# Editing a nanobody against an OmdA domain protein

The target is an OmdA domain containing protein from Actinomycetes.

Target sequence: MTGDDALLLPDAAAWRAWLAGHHDSARDVWLLIAKKNSGATTVTIDEALDEALCHGWIDSHRRKFDGDHYLQRYSPRARRSPWSSINVARAEALTAAGRMRPAGHAAIETAKATGRWPAQR

Starting nanobody, numbered sequentially along its chain: EVQLVESGGGLVQPGGSLTLSCAASGFTSSGALTAWYRQAPGKKRELVAFITARGFANYMDSVKGRFTISRDNAKNSVYLQMNSLRAEDTAVYYCAAHNIEEDEASWGQGTLVTVSS

Here is the predicted structure of the unmutated complex.
């Protein structure tokens, strides 16, 4: 990342809106995430991952930014992207809550079809 | 090494406007995310706004709608247009260049903005 796709988003709703408009066209994006106890307010790291999973996206690299924030990268899941048991559990909870979007469902179905969806246990 | 010089600070009345400039020189400057920070007396330095190398602008809520950040690549400069200034905007303003490939930001020396009636 050369600094050309970084966003400062105040909450989960802002991130959800960005994903709704860009999840099928953007290559990646970095979010500025407030560090715990910094006093800064951004979408939280947990909220950001949940919304990403709902749109068929995943987190990856994390980088330093300043004393109050770090940068977290998100990108569309590749067809052969592995799924951790933790992310399977998150995705199942999001589906049960009615939050999973069509692109998120498509990513799950691709993972099942390619043997990337681990059995729970 | 990136060298950053801020200019454009001064005394302005509430409701007034100022344009701050951050002129960069150095080998790694044009591809960087450039941010404006400010430090008011007795407070820690805080992020105000930043612009990515591709020109995407981002703002903290406290300045959104009043401040505009922009980049002029031909002049290797980033600007902060500050409108509808308030007393709480009084601070030393710093620009910083963040290159993700380098772990540390480059910082200017600051320019003072005083908003006072």

All structures and binding effects described here come from computational prediction, not laboratory measurement.

## H98A+D103I

Q: In the binder's CDR3 loop, H98 rests against target F65 and hydrogen-bonds to its backbone, while D103 forms a salt bridge with target R63. Is binding predicted to be better with H98A+D103I?

A: No, worse, so the starting design stays. A98 has no lasting contact, and I103 lies against target F65. Hydrophobic contact probably cannot replace the lost interactions, though the two edits' effects are not separated.

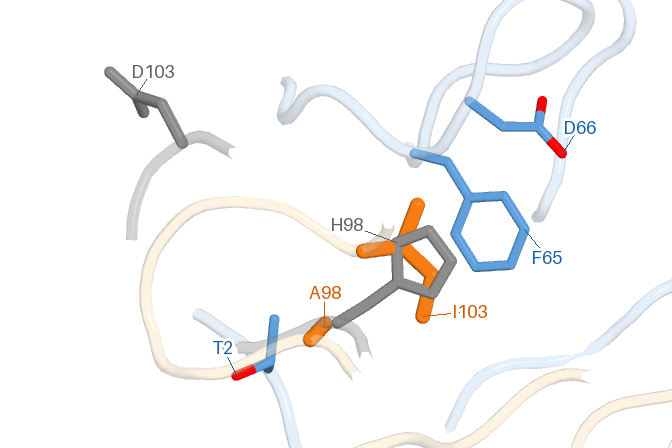
H98A+D103I near target F65 and D66, with the old binder overlaid on the new pose; old side chains are gray, new ones orange and target residues blue. Dashes in these pictures mark polar contacts in a single prediction; a bond that most other predictions lack is treated as absent in the text.

## D103E

Q: D103E lengthens the binder's acidic partner for target R63. Is this variant predicted to strengthen or weaken binding?

A: Neither; predicted binding stays about the same, and the edit is dropped. E103 only grazes target K64, and binder I100 loses contact with target R63. The salt bridge disappears too, suggesting that it contributes little.

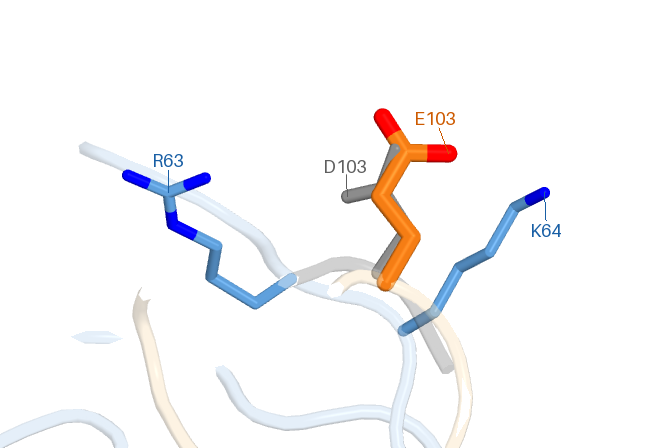
D103E beside target R63 and K64.

## A32L+L33I+A105S

Q: Binder L33, in CDR1, touches target F65, while A32 and CDR3's A105 have no steady partners. Is A32L+L33I+A105S favourable for predicted binding?

A: Yes, favourable, and it becomes the best design so far. I33 still meets target F65, S105 brushes it, and binder F50 now reaches it too. Binder L32 makes no lasting contact. A snugger fit around the target's aromatic ring may explain the gain, but no single edit can be credited.

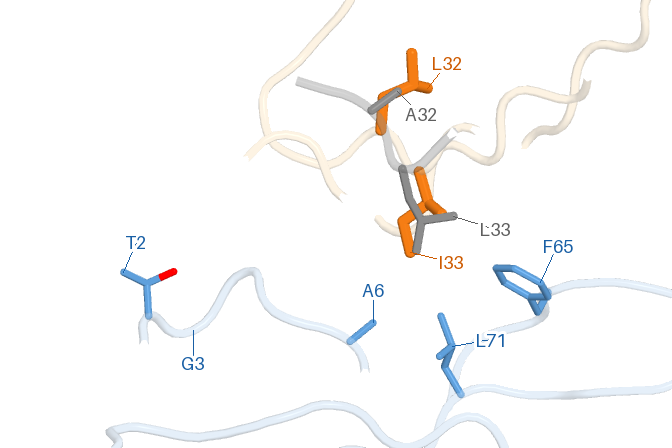
A32L+L33I with target residues including A6, F65 and L71.

## S30G+N58S

Q: Binder S30 grazes target D4. N58, in CDR2, hydrogen-bonds to the target backbone at A6 and L8 and lies against L7 and L8. Does S30G+N58S reduce the binder's predicted hold?

A: Yes, the modelled hold is reduced, and neither edit is kept. G30 skims target M1, and S58 retains only the L8 bond. Binder F50 trades target F65 for L7, while binder T52 gains target D4. Serine may be too short to bridge the backbone as asparagine does.

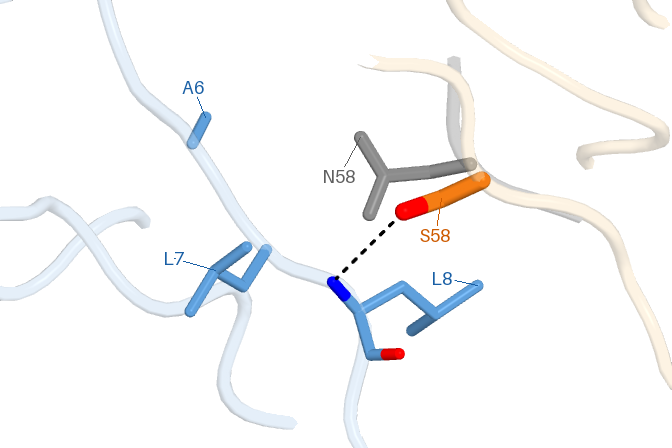
N58S beside target A6, L7 and L8.

## T52R+I100A+S105W

Q: Binder T52 contacts target D5 and A6, I100 leans on target R63 and L71, and S105 brushes target F65. Is binding expected to improve with T52R+I100A+S105W?

A: No, it is predicted to be far worse, so the variant is discarded. R52 gains a salt bridge to target D4, and W105 bonds to the backbone of target F65. However, A100 loses its contacts, binder L47 and F50 leave F65, and binder H98 loses its backbone bond. These losses apparently outweigh the gains.

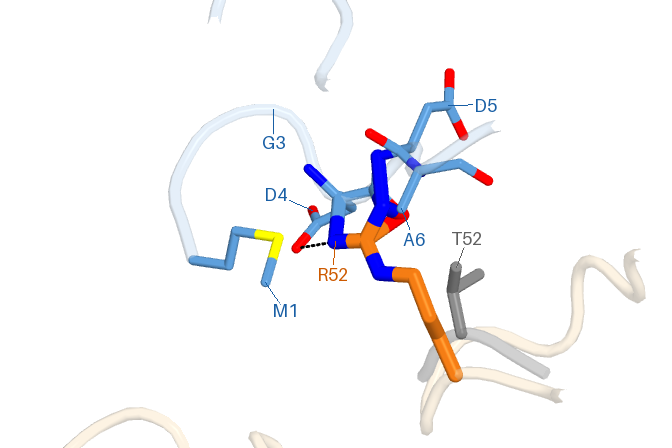
T52R near target D4, D5 and A6.

## F50R+F56P+S105D

Q: Binder F50 sits among target A6, L8, L32 and F65. Binder F56 touches target M1 and D5, and S105 grazes target F65. Does F50R+F56P+S105D strengthen or weaken predicted binding?

A: It is predicted to weaken it greatly and is dropped. No reliable complex emerges, so new contacts are unknown. Burying charge in a hydrophobic patch is a plausible cause, and proline may also distort CDR2.

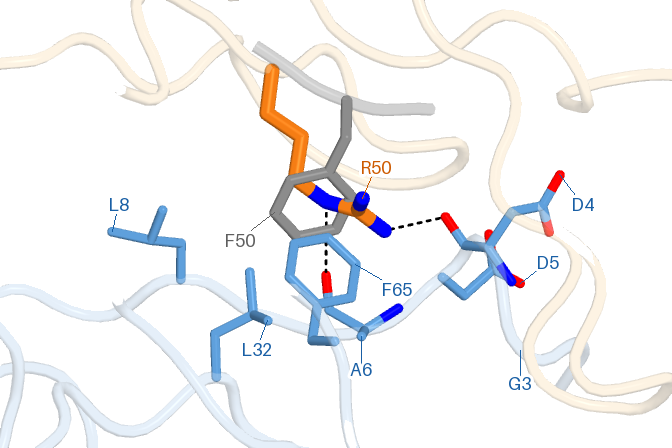
F50R with target residues including A6, L8, L32 and F65.

## F50W+S105R

Q: F50W+S105R enlarges the binder's ring in that hydrophobic patch and replaces the serine beside target F65 with a positive residue. Is this favourable for predicted binding?

A: No, strongly unfavourable, and it is set aside. Again the binder cannot be placed with confidence. Tryptophan may be too bulky here, although the arginine could also be responsible.

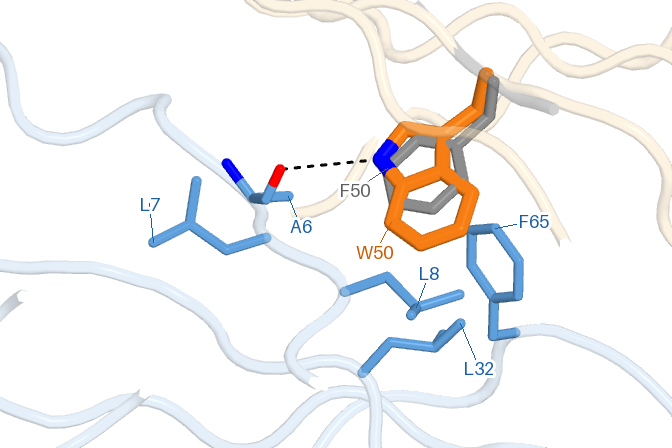
F50W near target A6, L8, L32 and F65.

## H98W

Q: Binder H98 both touches target F65 and bonds to its backbone. Does the larger ring of H98W loosen the predicted hold?

A: Yes, the modelled hold is reduced, so histidine stays. W98 still lies against F65 but lacks the hydrogen bond. This lone edit suggests that histidine's well-placed ring nitrogen matters more than extra aromatic surface.

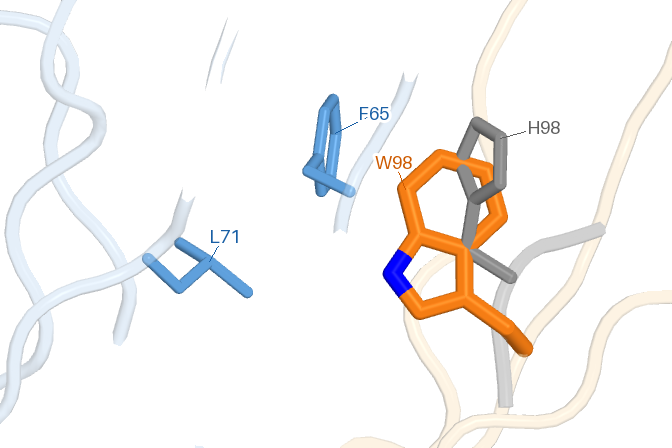
H98W beside target F65 and L71.

## I33V+R54Y+N58F

Q: Binder I33 touches target F65, R54 bonds to target T2 and contacts D4, and N58 bridges the target's A6 and L8 backbone. Is binding predicted to be better with I33V+R54Y+N58F?

A: No, far worse, and nothing carries forward. V33 keeps target F65, Y54 meets target D5, and binder T52 leaves target A6. F58 covers target L7 and L8 without hydrogen bonds, which phenylalanine's side chain cannot supply. That loss probably contributes.

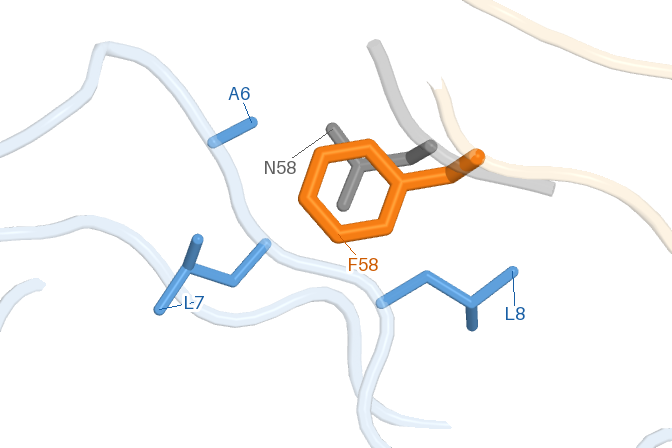
N58F beside target A6, L7 and L8.

## Y59K

Q: Binder Y59, in CDR2, makes only glancing contact with target L8. Is Y59K predicted to strengthen or weaken binding?

A: It is predicted to weaken it, so tyrosine stays. K59 touches L8 just as lightly, and the contacts do not explain the result.

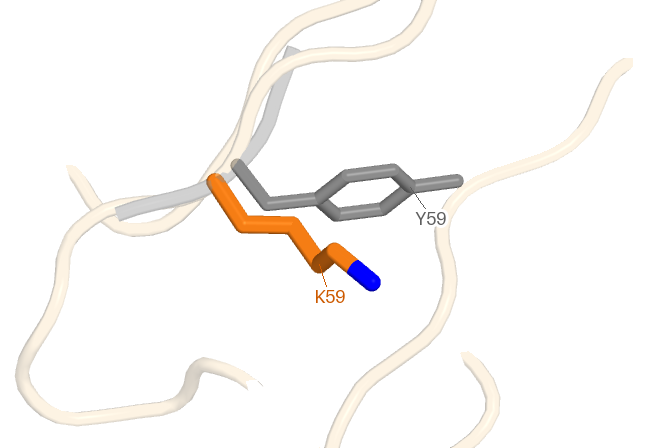
Y59K, with no target residue near enough to draw.

## S30K+I33Y+N58M

Q: Binder S30 skims target D4, I33 rests on target F65, and N58 bonds to target A6 and L8. Is S30K+I33Y+N58M a favourable change for predicted binding?

A: No, strongly unfavourable, and it is discarded. The prediction settles on no dependable arrangement. Tyrosine might crowd F65, and methionine lacks asparagine's hydrogen-bonding amide, but neither explanation is isolated here.

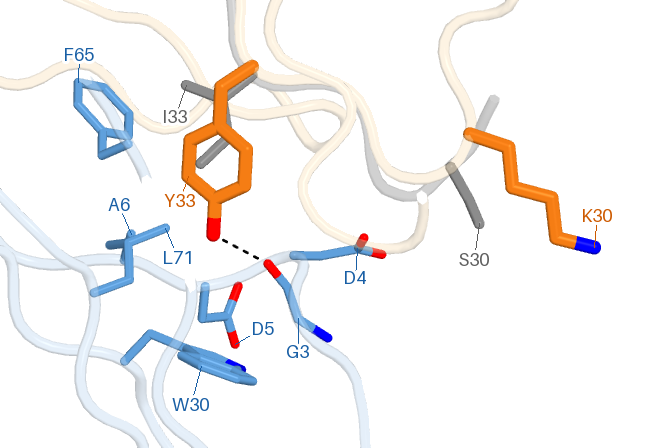
S30K+I33Y with target residues including D4, W30, F65 and L71.

## R54K+H98V+S105Y

Q: Binder R54 contacts target T2 and D4, while H98 bonds to target F65 and S105 brushes it. Does R54K+H98V+S105Y reduce the predicted hold?

A: Yes, the modelled hold falls sharply, and the edits are dropped. K54 merely grazes target M1. V98 touches F65 without bonding, and binder D103 loses a bond to the target's K64 backbone. Y105 gains an F65 backbone bond, which seems insufficient compensation.

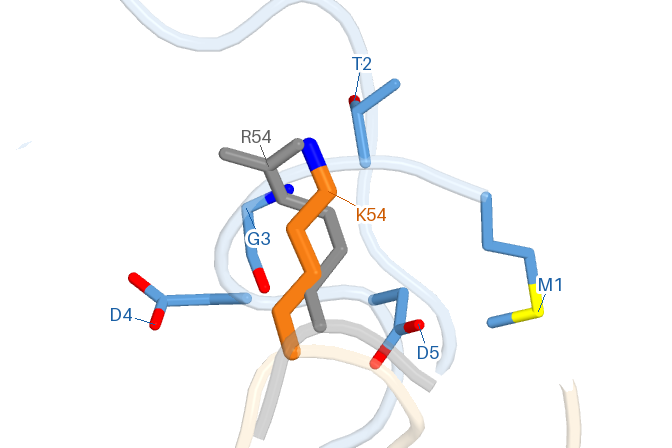
R54K near target M1 through D5.

## T52I+N58I

Q: Binder T52 sits against target D5 and A6, near the bonds from binder N58 to target A6 and L8. Is binding expected to be better with T52I+N58I?

A: No, it is predicted to be far worse, so both originals stay. No trustworthy binding geometry is found. This stretch of target, with its acids and available backbone groups, probably needs polar partners.

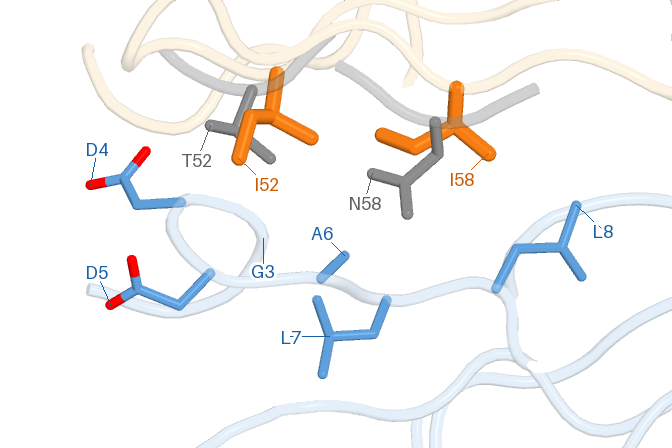
T52I+N58I along target G3 through L8.

## E102R+D103E

Q: In the best design so far, binder E102 has no steady partner, and D103 bonds to the backbone of target K64. Does E102R+D103E strengthen or weaken predicted binding?

A: It is predicted to strengthen it, and both edits carry forward. E103 keeps the bond and also lies along target R63 and K64, although binder L47 and F50 leave target F65. R102 has no lasting contact. Glutamate's reach may help, but D103E alone is neutral in the starting design, so the gain may depend on R102 or the earlier edits.

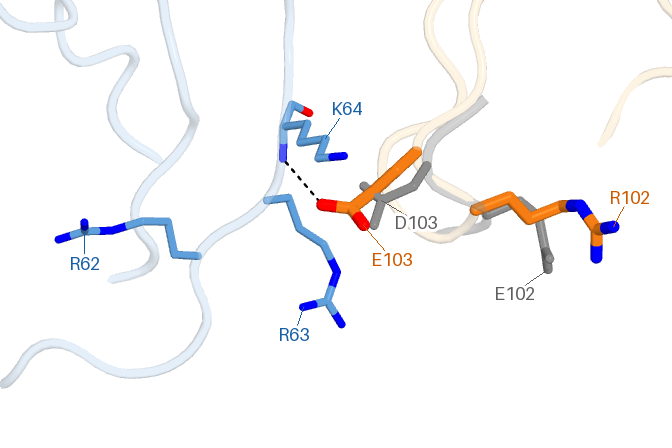
E102R+D103E beside target R62, R63 and K64.

## H98W with R102 and E103 present

Q: In the edited CDR3, binder H98 still touches target F65 and bonds to its backbone. Is H98W favourable for predicted binding here?

A: No, unfavourable, and histidine stays again. W98 contacts target F65 and D66 without the bond. Binder I33 loses F65, and binder R54 shifts from target D4 to D5. The missing hydrogen bond is the likeliest cause common to both H98W variants.

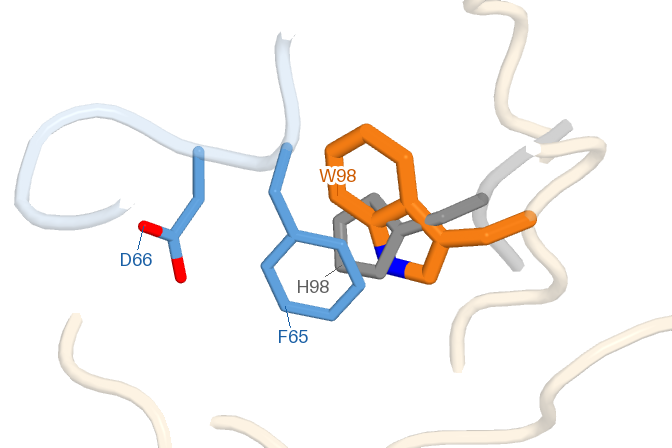
H98W beside target F65 and D66.

## F56T

Q: Binder F56, in CDR2, now rests on target L7. Does the smaller, polar side chain of F56T reduce the predicted hold?

A: No, the modelled hold becomes firmer, making this the best design so far. T56 touches and hydrogen-bonds to target D5, which binder R54 now contacts too. A small hydroxyl-bearing residue probably suits this acidic neighbour better than a hydrophobic ring.

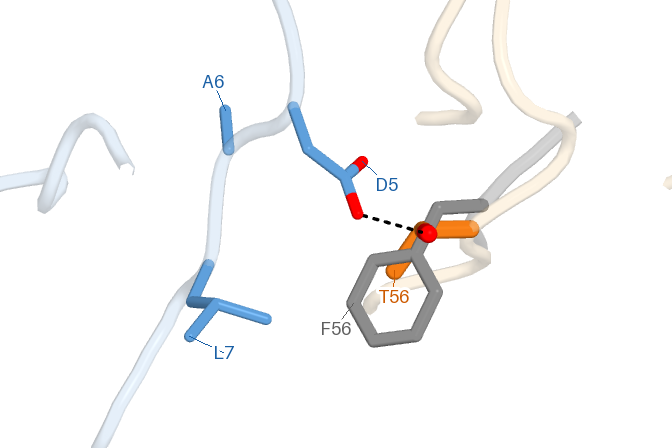
F56T beside target D5, A6 and L7.

## R54I+N58W+E103Q

Q: Binder R54 forms a salt bridge with target D4, N58 bonds to target A6 and L8, and E103 engages target R63 and K64. Is binding predicted to improve with R54I+N58W+E103Q?

A: No, the prediction is far worse, and the variant is discarded. The binder shifts: I54 meets target E47, W58 meets target A89, E92 and A93, and Q103 has no steady partner. Contacts with target A6, S38 and H69 vanish. Changing several polar anchors together probably undermines the original placement.

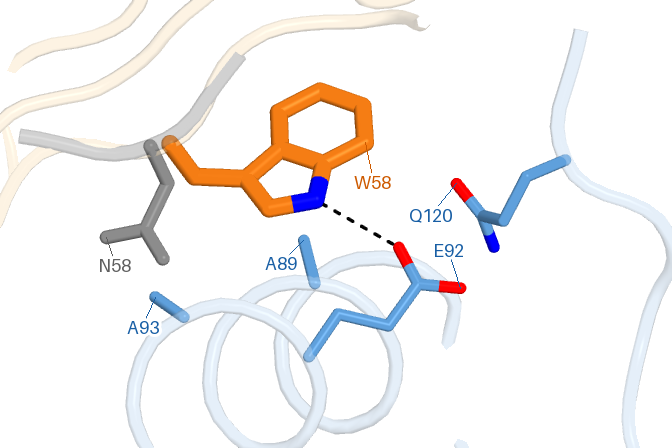
N58W near target A89, E92 and A93, with the old binder overlaid on the new pose.

## R54S+I100Y

Q: Binder R54 pairs with target D4 and touches D5, while I100 nestles against target W30, R63 and L71. Is R54S+I100Y predicted to strengthen or weaken binding?

A: It is predicted to weaken it, so neither edit is kept. S54 bonds to target D5, and Y100 bonds to the target's D4 backbone, keeping R63 and L71 but losing W30. The salt bridge is gone and binder E101 now sits near target D4, so poorer charge matching may outweigh the new bonds.

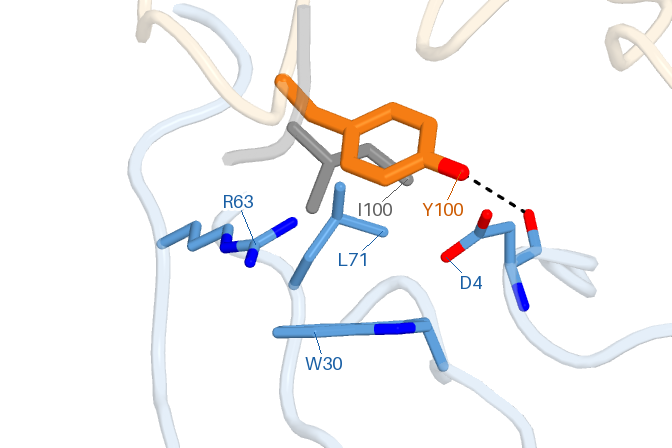
I100Y among target D4, W30, R63 and L71.

## What this target wants from a binder

The overall best design carries A32L+L33I+F56T+E102R+D103E+A105S and is predicted to bind far better than the start.

Final sequence: EVQLVESGGGLVQPGGSLTLSCAASGFTSSGLITAWYRQAPGKKRELVAFITARGTANYMDSVKGRFTISRDNAKNSVYLQMNSLRAEDTAVYYCAAHNIEREESSWGQGTLVTVSS

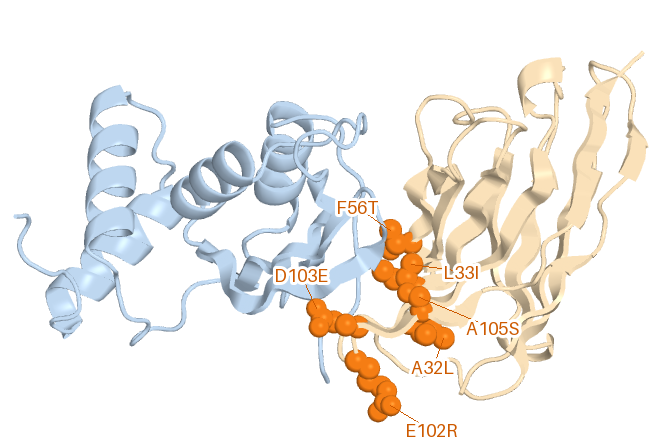
The final complex, with the target pale blue, the binder pale orange and side chains that differ from the start as orange spheres.

Along the target's N-terminal loop, the predictions favor a polar CDR2. Binder N58 bridges the target backbone at A6 and L8, threonines at binder positions 52 and 56 bond to target D5, and binder R54 pairs with target D4. Alongside them, binder F50 supplies a hydrophobic ring for target A6, L8 and L32.

On the target's strands, the predictions favor moderately sized side chains: binder H98 for the backbone bond to target F65, I33 against that same residue, and I100 against target W30, R63 and L71. Binder E103, favored together with R102, reaches target R63 and K64. Framework residues Y37, K44, L47 and M60 also contact the target, but their alternatives are untested.

The predictions argue against replacing binder H98 or Y59. Less directly, since those edits come in combinations, they discourage replacing N58, R54 or I100, or putting a charged or larger residue at position 50. In these models, new contacts do not make up for losing the backbone bonds of N58 or H98.